Nanobody mutations at the surface of a response regulator

The starting design is a 112-residue nanobody (VHH) modelled against a response regulator, of which the sequence here may be a single domain.

Starting design: EVQLVESGGGLVQAGGSLRLSCVASGINISYKPMAWYRQPPGNERDWVATIGRFKKLYADSVKGRFTVSRDNAKNTLYLQMNSLEPEDTATYYCWDYNLDIWGQGTLVTVSS

Target: MTGDDIFKGKKILVVDDERDVLETLEELLDEFDIETASTFESAIELMESKAYDAAILDIMGVKGFDLLEIAAEKKIPVLMLTAHGLNPDNLVGSIKLGAKSYIPKEKMSEIDIYLKEVLIAQEKGIEKPGNWFARLGSFFDNRFGEGWKNKDKRFWEEFDRTFEVSKDELEKIM

Predicted starting complex, target first:
């Protein structure tokens, strides 16, 4: 099997209360088996009855942090994808509760890149993939303001020490 | 209206103990991810502890000394702080992950 075969048959749960977002993600991720939920309750029912290779969760409107905790307990890697929940506290909180990445909806057109990185990391046994943060660094600096990491300095020192960034993968994407 | 109100802070000698409370109103905090943070005087905010549905997490600096818990019947989050050190002096806040709301804080001062 080639490296590209790790994407075949992957089932992805997408949870967002906005129909347009769900439809857009289905289109952007059409090579995957996408299932959608628009509420916390329907997302729970799906996670209880089916197996997923990854989940993409919004924060607002669907109790996204509750879903994140449940998915992480089930060993489902989670990408947070959010607009109204986009702030440093939610970024840090997402990682602490087990999210693999935290993606602004402004970057939704690139969601397949982030999803594929999470799936590759899962296949290689990488628990804390960091490529997403390296890619989004300038976006976060611009959006949150220069020096925003100072408010959580100890967290970011630990993050920088423990999260794995593949330089070769970054160069392929750039 | 959703509110988080911290209490239980005060002046304590090094080696002493305090129990902080965070009473929630307007929401039910049962099984919700919640956290304690602290801000030392003149310094940046530090994460202290998280309590979620399945697990509790602690900053290395407080592990073994602090315990986060909640009483669902009282809709209250607690932080039990033992073996306090002067470096624990800070205003302590509770935080709700999903709503991204903070309480007003309660001041803890640990004298040497």

Numbering runs sequentially along each chain, not by an antibody scheme. The nanobody sits on a largely helical surface. Its P33 (CDR1) and Y97 (CDR3) meet target F65, while CDR2 lies along target E69, I70, E73 and K96. Binder N98 hydrogen bonds to target D66 and the F65 backbone, and framework R45 forms a salt bridge with target D89. All structures and effects reported here are computed predictions, not measurements.

Step 1. Y97H changes the CDR3 tyrosine that rests on target F65, G93 and L97. Placed in the starting design, the mutation seems unfavorable to predicted binding and is dropped. The variant has no reliable pose, so it is only a guess that the smaller, more polar ring covers this hydrophobic patch less well.

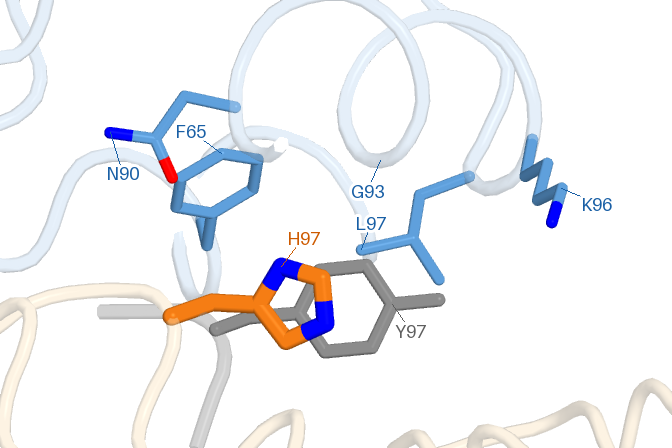
Y97H near target F65, G93 and L97, with the old side chain gray, the new one orange and target residues blue. In every panel, a dashed line is a polar contact in that particular model; the text follows the consensus of the predictions, so the two can differ.

Step 2. P33T replaces the proline against target F65, and G52I enlarges a CDR2 glycine that grazes target E69. Carrying both, the binder is predicted to interact more weakly than the starting design, which stays. The model cannot place this variant with confidence, and either mutation could be responsible.

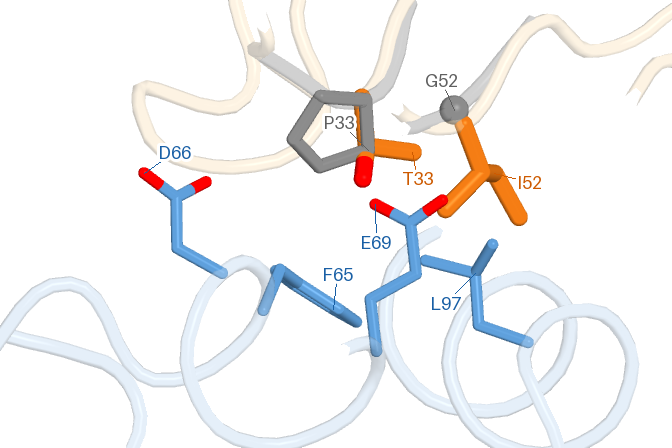
P33T and G52I laid onto the earlier design's pose, near target F65, D66 and E69.

Step 3. D100Q alters a CDR3 aspartate that hydrogen bonds to target N87 and lies near target D89. Flag on D100Q: a large predicted affinity gain, making this the best design so far. Q100 hydrogen bonds to target N87 and N90 and leans on M60. A longer, neutral amide probably reaches these partners while avoiding repulsion from D89. Elsewhere, binder R53 gains a salt bridge to target D66, binder R45 loses its bridge to D89, and binder N98 shifts its D66 bond to the backbone.

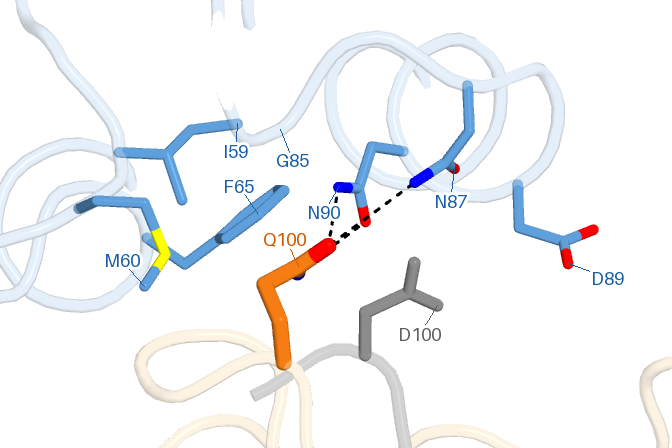
D100Q with target M60, N87, D89 and N90.

Step 4. P33H and Y97S change two residues that meet target F65, the proline now also touching D66. The variant shows greatly reduced predicted binding relative to the D100Q design and is set aside. No trustworthy pose emerges. Serine plausibly leaves F65 uncovered, and histidine may crowd it, but the effects cannot be separated.

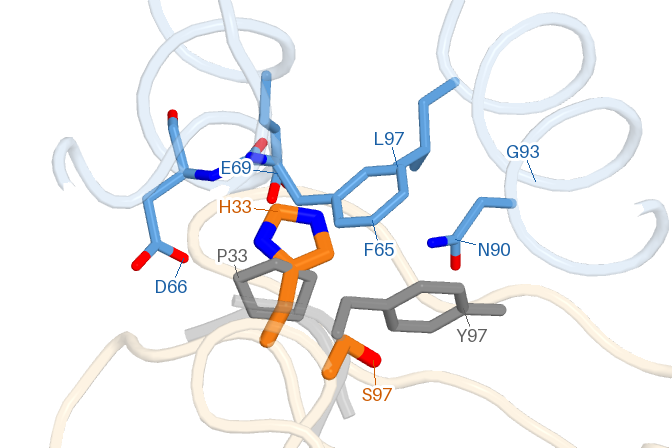
P33H and Y97S around target F65, D66 and G93.

Step 5. L57Y puts an aromatic ring where a CDR2 leucine lies against target K96. In the best design so far, it appears strongly unfavorable to modelled binding. Y57 keeps the contact and adds a hydrogen bond to the K96 backbone. However, binder K55 loses its own bond to that backbone and its contact with target L97, and binder D60 leaves target R154. The larger ring may cost its neighbors more than it contributes.

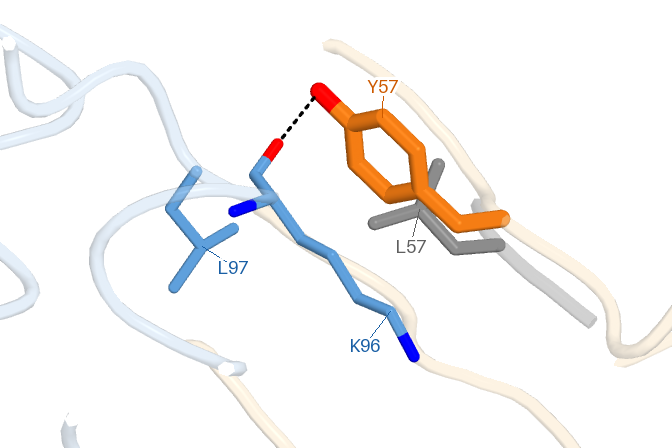
L57Y beside target K96 and L97.

Step 6. Y97F removes the hydroxyl from the ring lying on target F65. With this mutation, the computed interaction is weaker than that of the best design so far. F97 still meets F65, so the contacts do not explain the loss.

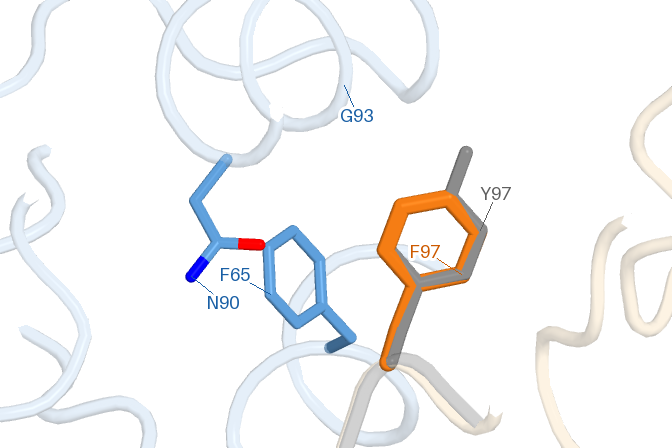
Y97F with target F65, N90 and G93.

Step 7. F54R and L57Q replace CDR2 residues that rest, respectively, on target E69 and E73 and on target K96. Flag on the pair: a large predicted affinity loss. The pose is uncertain. Although arginine might seem suited to the glutamates, nonpolar packing along the carbon stems of these charged target residues may matter more. Neither mutation is kept.

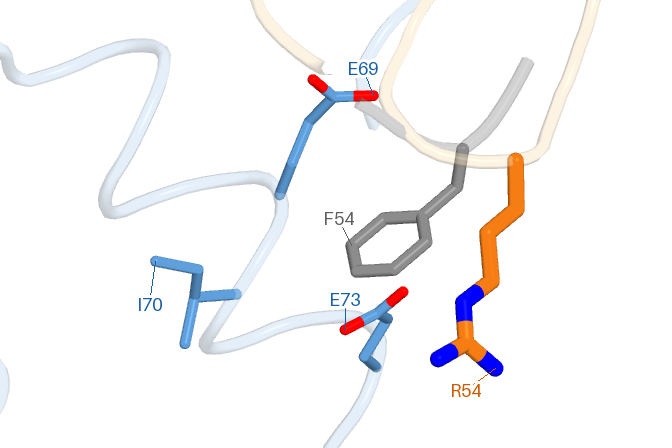
F54R near target E69, I70 and E73.

Step 8. P33V exchanges the CDR1 proline that touches target F65 and D66. The variant shows greatly improved predicted binding, and V33 joins Q100 in the best design so far. Valine keeps the F65 contact, and its backbone hydrogen bonds to D66. Proline lacks a backbone NH, so supplying one with a compact nonpolar side chain is a likely benefit. The backbones of binder F54 and K55 also gain bonds to target E69, while binder K32 and R53 lose salt bridges to D66.

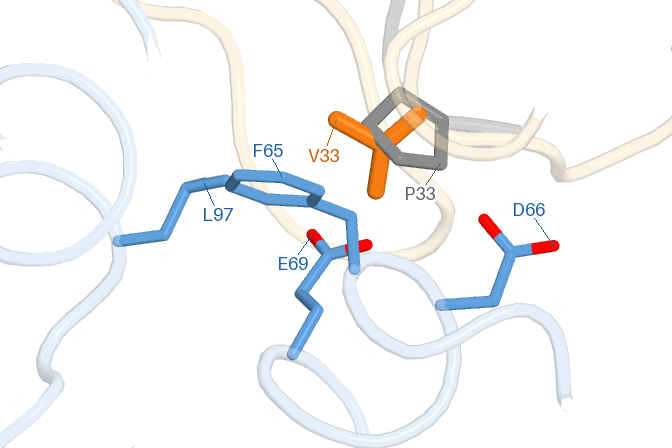
P33V with target F65, D66 and E69.

Step 9. R53L changes a CDR2 arginine whose backbone hydrogen bonds to target E69. Added to the best design so far, it seems to work against predicted binding. L53 keeps the bond, leaving no clear cause in the contacts. Losing a positive charge near an acidic surface is one possibility.

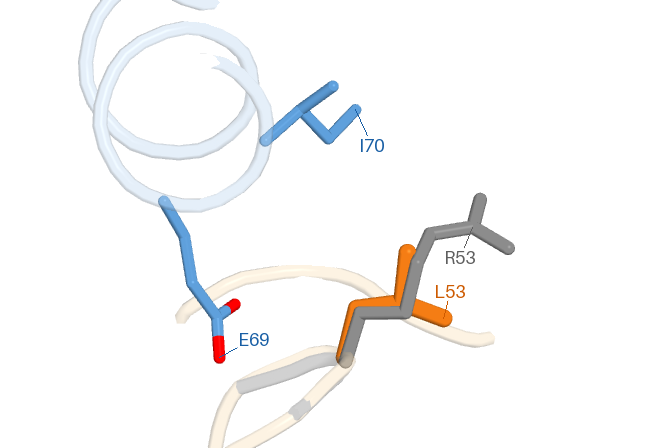
R53L beside target E69 and I70.

Step 10. Y31F trims a CDR1 tyrosine that only brushes target D66. Carrying it, the binder forms a modelled interaction that roughly matches that of the best design so far, and Y31 stays. F31 is just as peripheral, suggesting the hydroxyl has little to do here.

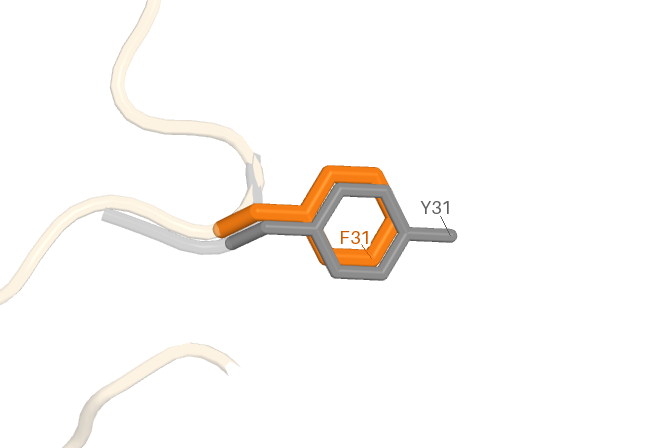
Y31F, with no target residue close enough to draw.

Step 11. F54L replaces the ring that now spans target E69, I70 and E73. Flag on F54L: a predicted affinity loss. L54 retains the backbone bond to E69 and touches both glutamates, but loses I70. Phenylalanine's broader face probably covers this helix better, and it is retained.

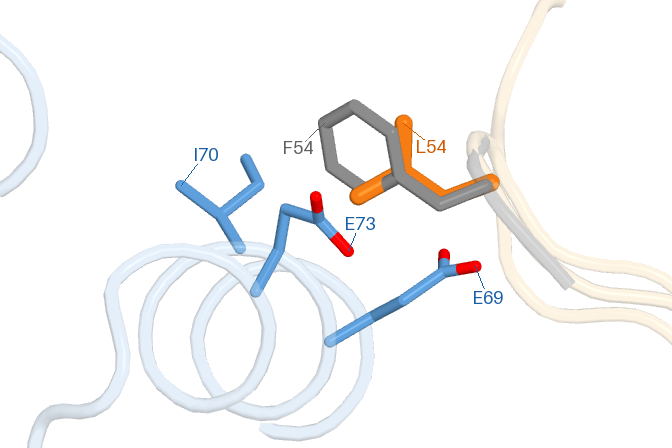
F54L against target E69, I70 and E73.

Step 12. K32E reverses a CDR1 charge lying against target D66, and Q100N shortens the amide bonded to target N87 and N90. The variant shows much lower computed binding than the best design so far. Its placement is unreliable. Repulsion from D66 and insufficient reach at binder position 100 are both plausible, but neither is isolated.

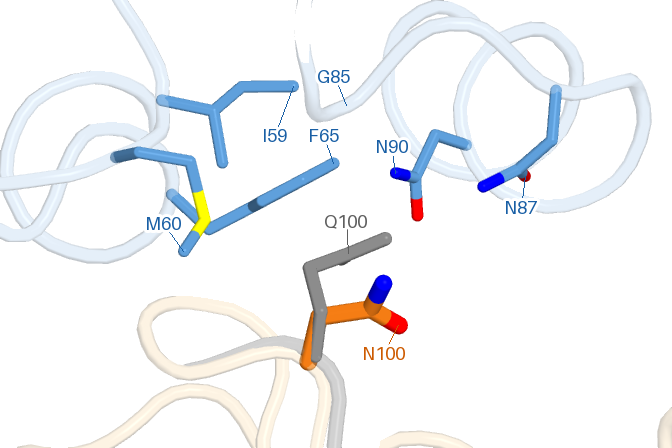
Q100N laid onto the earlier design's pose, near target M60, N87 and N90.

Step 13. Y31S changes the residue skimming target D66, while N98Q lengthens an asparagine that touches target K63 and bonds to the G64, F65 and D66 backbone and the D66 side chain. Together they appear highly unfavorable to predicted binding and are dropped. S31 remains marginal. Q98 bonds to the target backbone at I59, K63 and G64, giving up F65 and D66. The extra methylene may move the amide out of register, though Y31S could contribute.

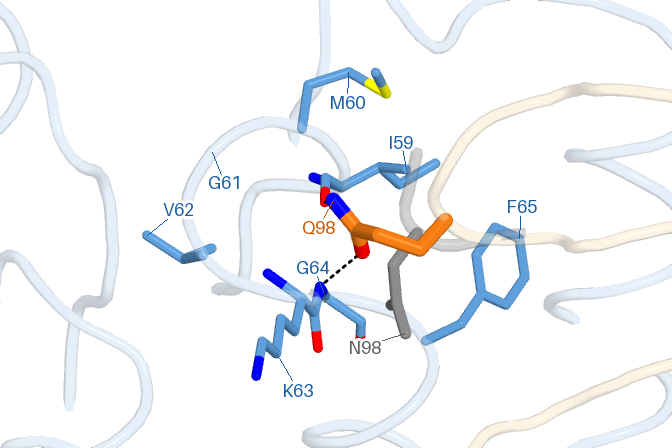
N98Q with target I59, K63, G64 and F65.

Step 14. N98Y puts a bulky ring in place of that same asparagine, bonded along target G64 to D66. With it, the binder's predicted interaction is far weaker than that of the best design so far. There is no dependable pose to inspect, but tyrosine presumably cannot reproduce a small amide's close fit to the backbone.

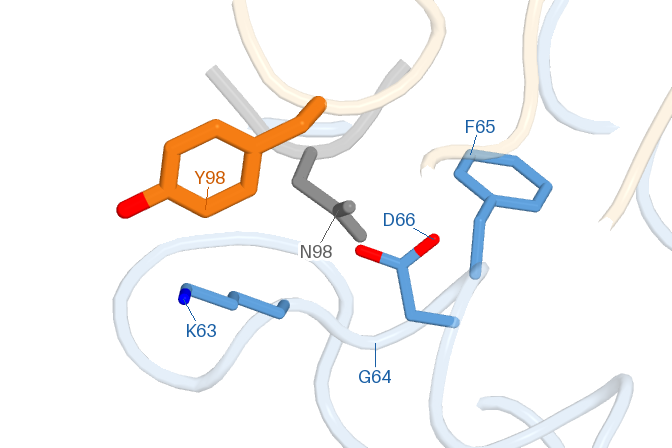
N98Y near target K63, G64, F65 and D66.

Step 15. Q100D restores the original aspartate where glutamine bonds to target N87 and N90. Flag on Q100D: a large loss of computed affinity, so glutamine stays. D100 makes neither bond and merely grazes target M60. Binder K32 regains its salt bridge to target D66, apparently without compensating. As in step 3, length and neutrality seem to matter.

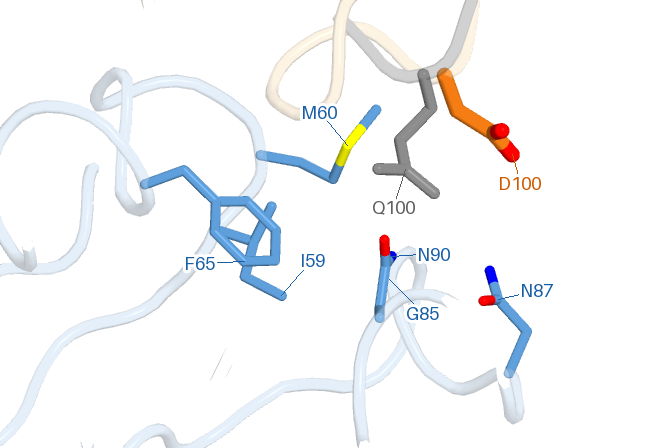
Q100D with target M60, N87 and N90.

Step 16. K32S shortens the lysine against target D66, and Y97W enlarges the ring on target F65 and G93. The variant shows improved predicted binding and becomes the best design so far. S32 hydrogen bonds to D66, and W97 keeps the old contacts while extending to target D89 and N90. Binder V33 now also presses on D66, although binder Q100 loses its bond to target N87. The wider indole, the serine bond or both may account for the gain.

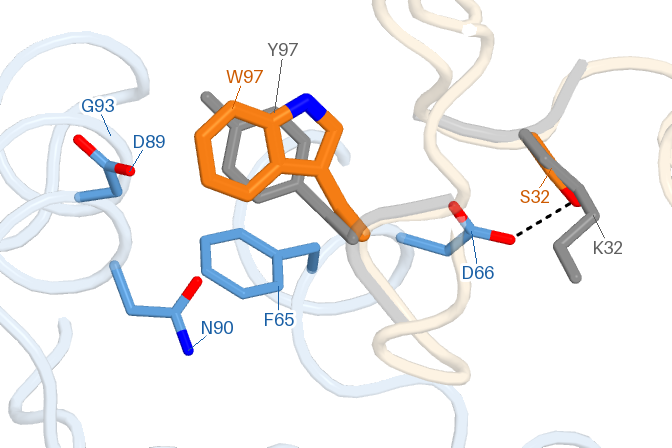
Y97W and K32S with target F65, D66, D89, N90 and G93.

Step 17. R53K swaps one basic residue for another where the binder backbone bonds to target E69. In the best design so far, it seems inconsequential for predicted binding, and R53 stays. K53 preserves the bond. Alongside R53L, this suggests that positive charge matters more here than exact shape.

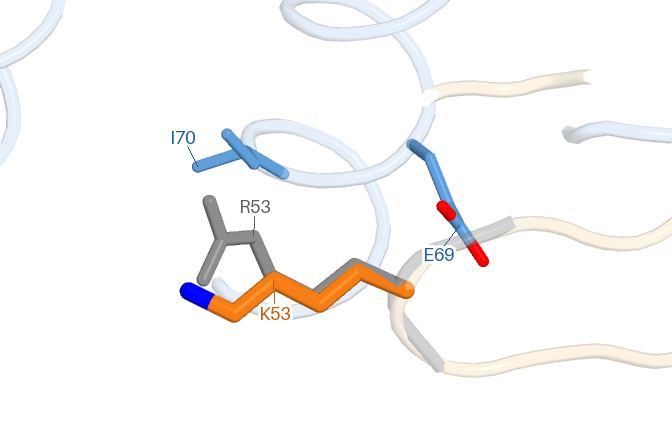
R53K beside target E69 and I70.

Step 18. W97Y and Q100D restore two starting residues, replacing the indole on target F65, D89, N90 and G93 and the glutamine that touches target M60 and bonds to N90. Carrying both, the binder has a weaker modelled interaction than the best design so far. Y97 meets only F65, and D100 scarcely reaches target N87. Step 15 makes Q100D a likely contributor, leaving the share of W97Y unresolved.

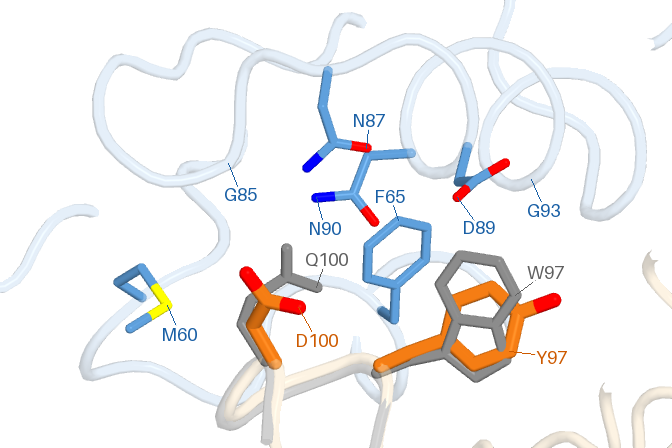
W97Y and Q100D with target M60, F65, N87, D89 and N90.

The best design overall comes from step 16 and carries K32S, P33V, Y97W and D100Q. It is predicted to bind far better than the start, with a confidently modelled interface.

Final design: EVQLVESGGGLVQAGGSLRLSCVASGINISYSVMAWYRQPPGNERDWVATIGRFKKLYADSVKGRFTVSRDNAKNTLYLQMNSLEPEDTATYYCWDWNLQIWGQGTLVTVSS

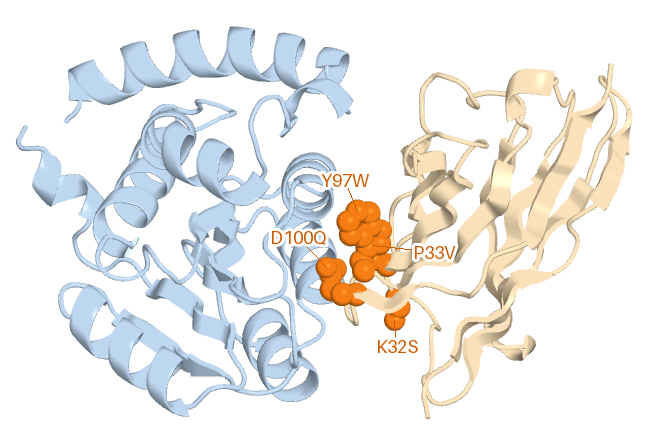
The final complex, with the target pale blue, the binder pale orange and side chains that differ from the start as orange spheres.

The predictions favor a binder that covers target F65 with a compact nonpolar residue at position 33 and a large aromatic at 97. Valine at 33 is supported on its own, whereas tryptophan at 97 is supported only together with serine at 32, which bonds to target D66. They also favor neutral amides of particular lengths: asparagine at 98 for the target backbone from G64 to D66, and glutamine at 100 to reach target N90 and M60. In CDR2, they prefer phenylalanine at 54 across target E69, I70 and E73, leucine at 57 against target K96, and a positive residue at 53, with the loop's backbone bonded to E69. Binder position 31 tolerates either tyrosine or phenylalanine.

The same predictions argue against aspartate at binder position 100, proline at 33, larger residues at 98, histidine or phenylalanine at 97, tyrosine at 57, and leucine at 53 or 54. They give little reason to chase salt bridges on this acidic surface, since both large gains come with salt bridges lost and with new hydrogen bonds from neutral groups.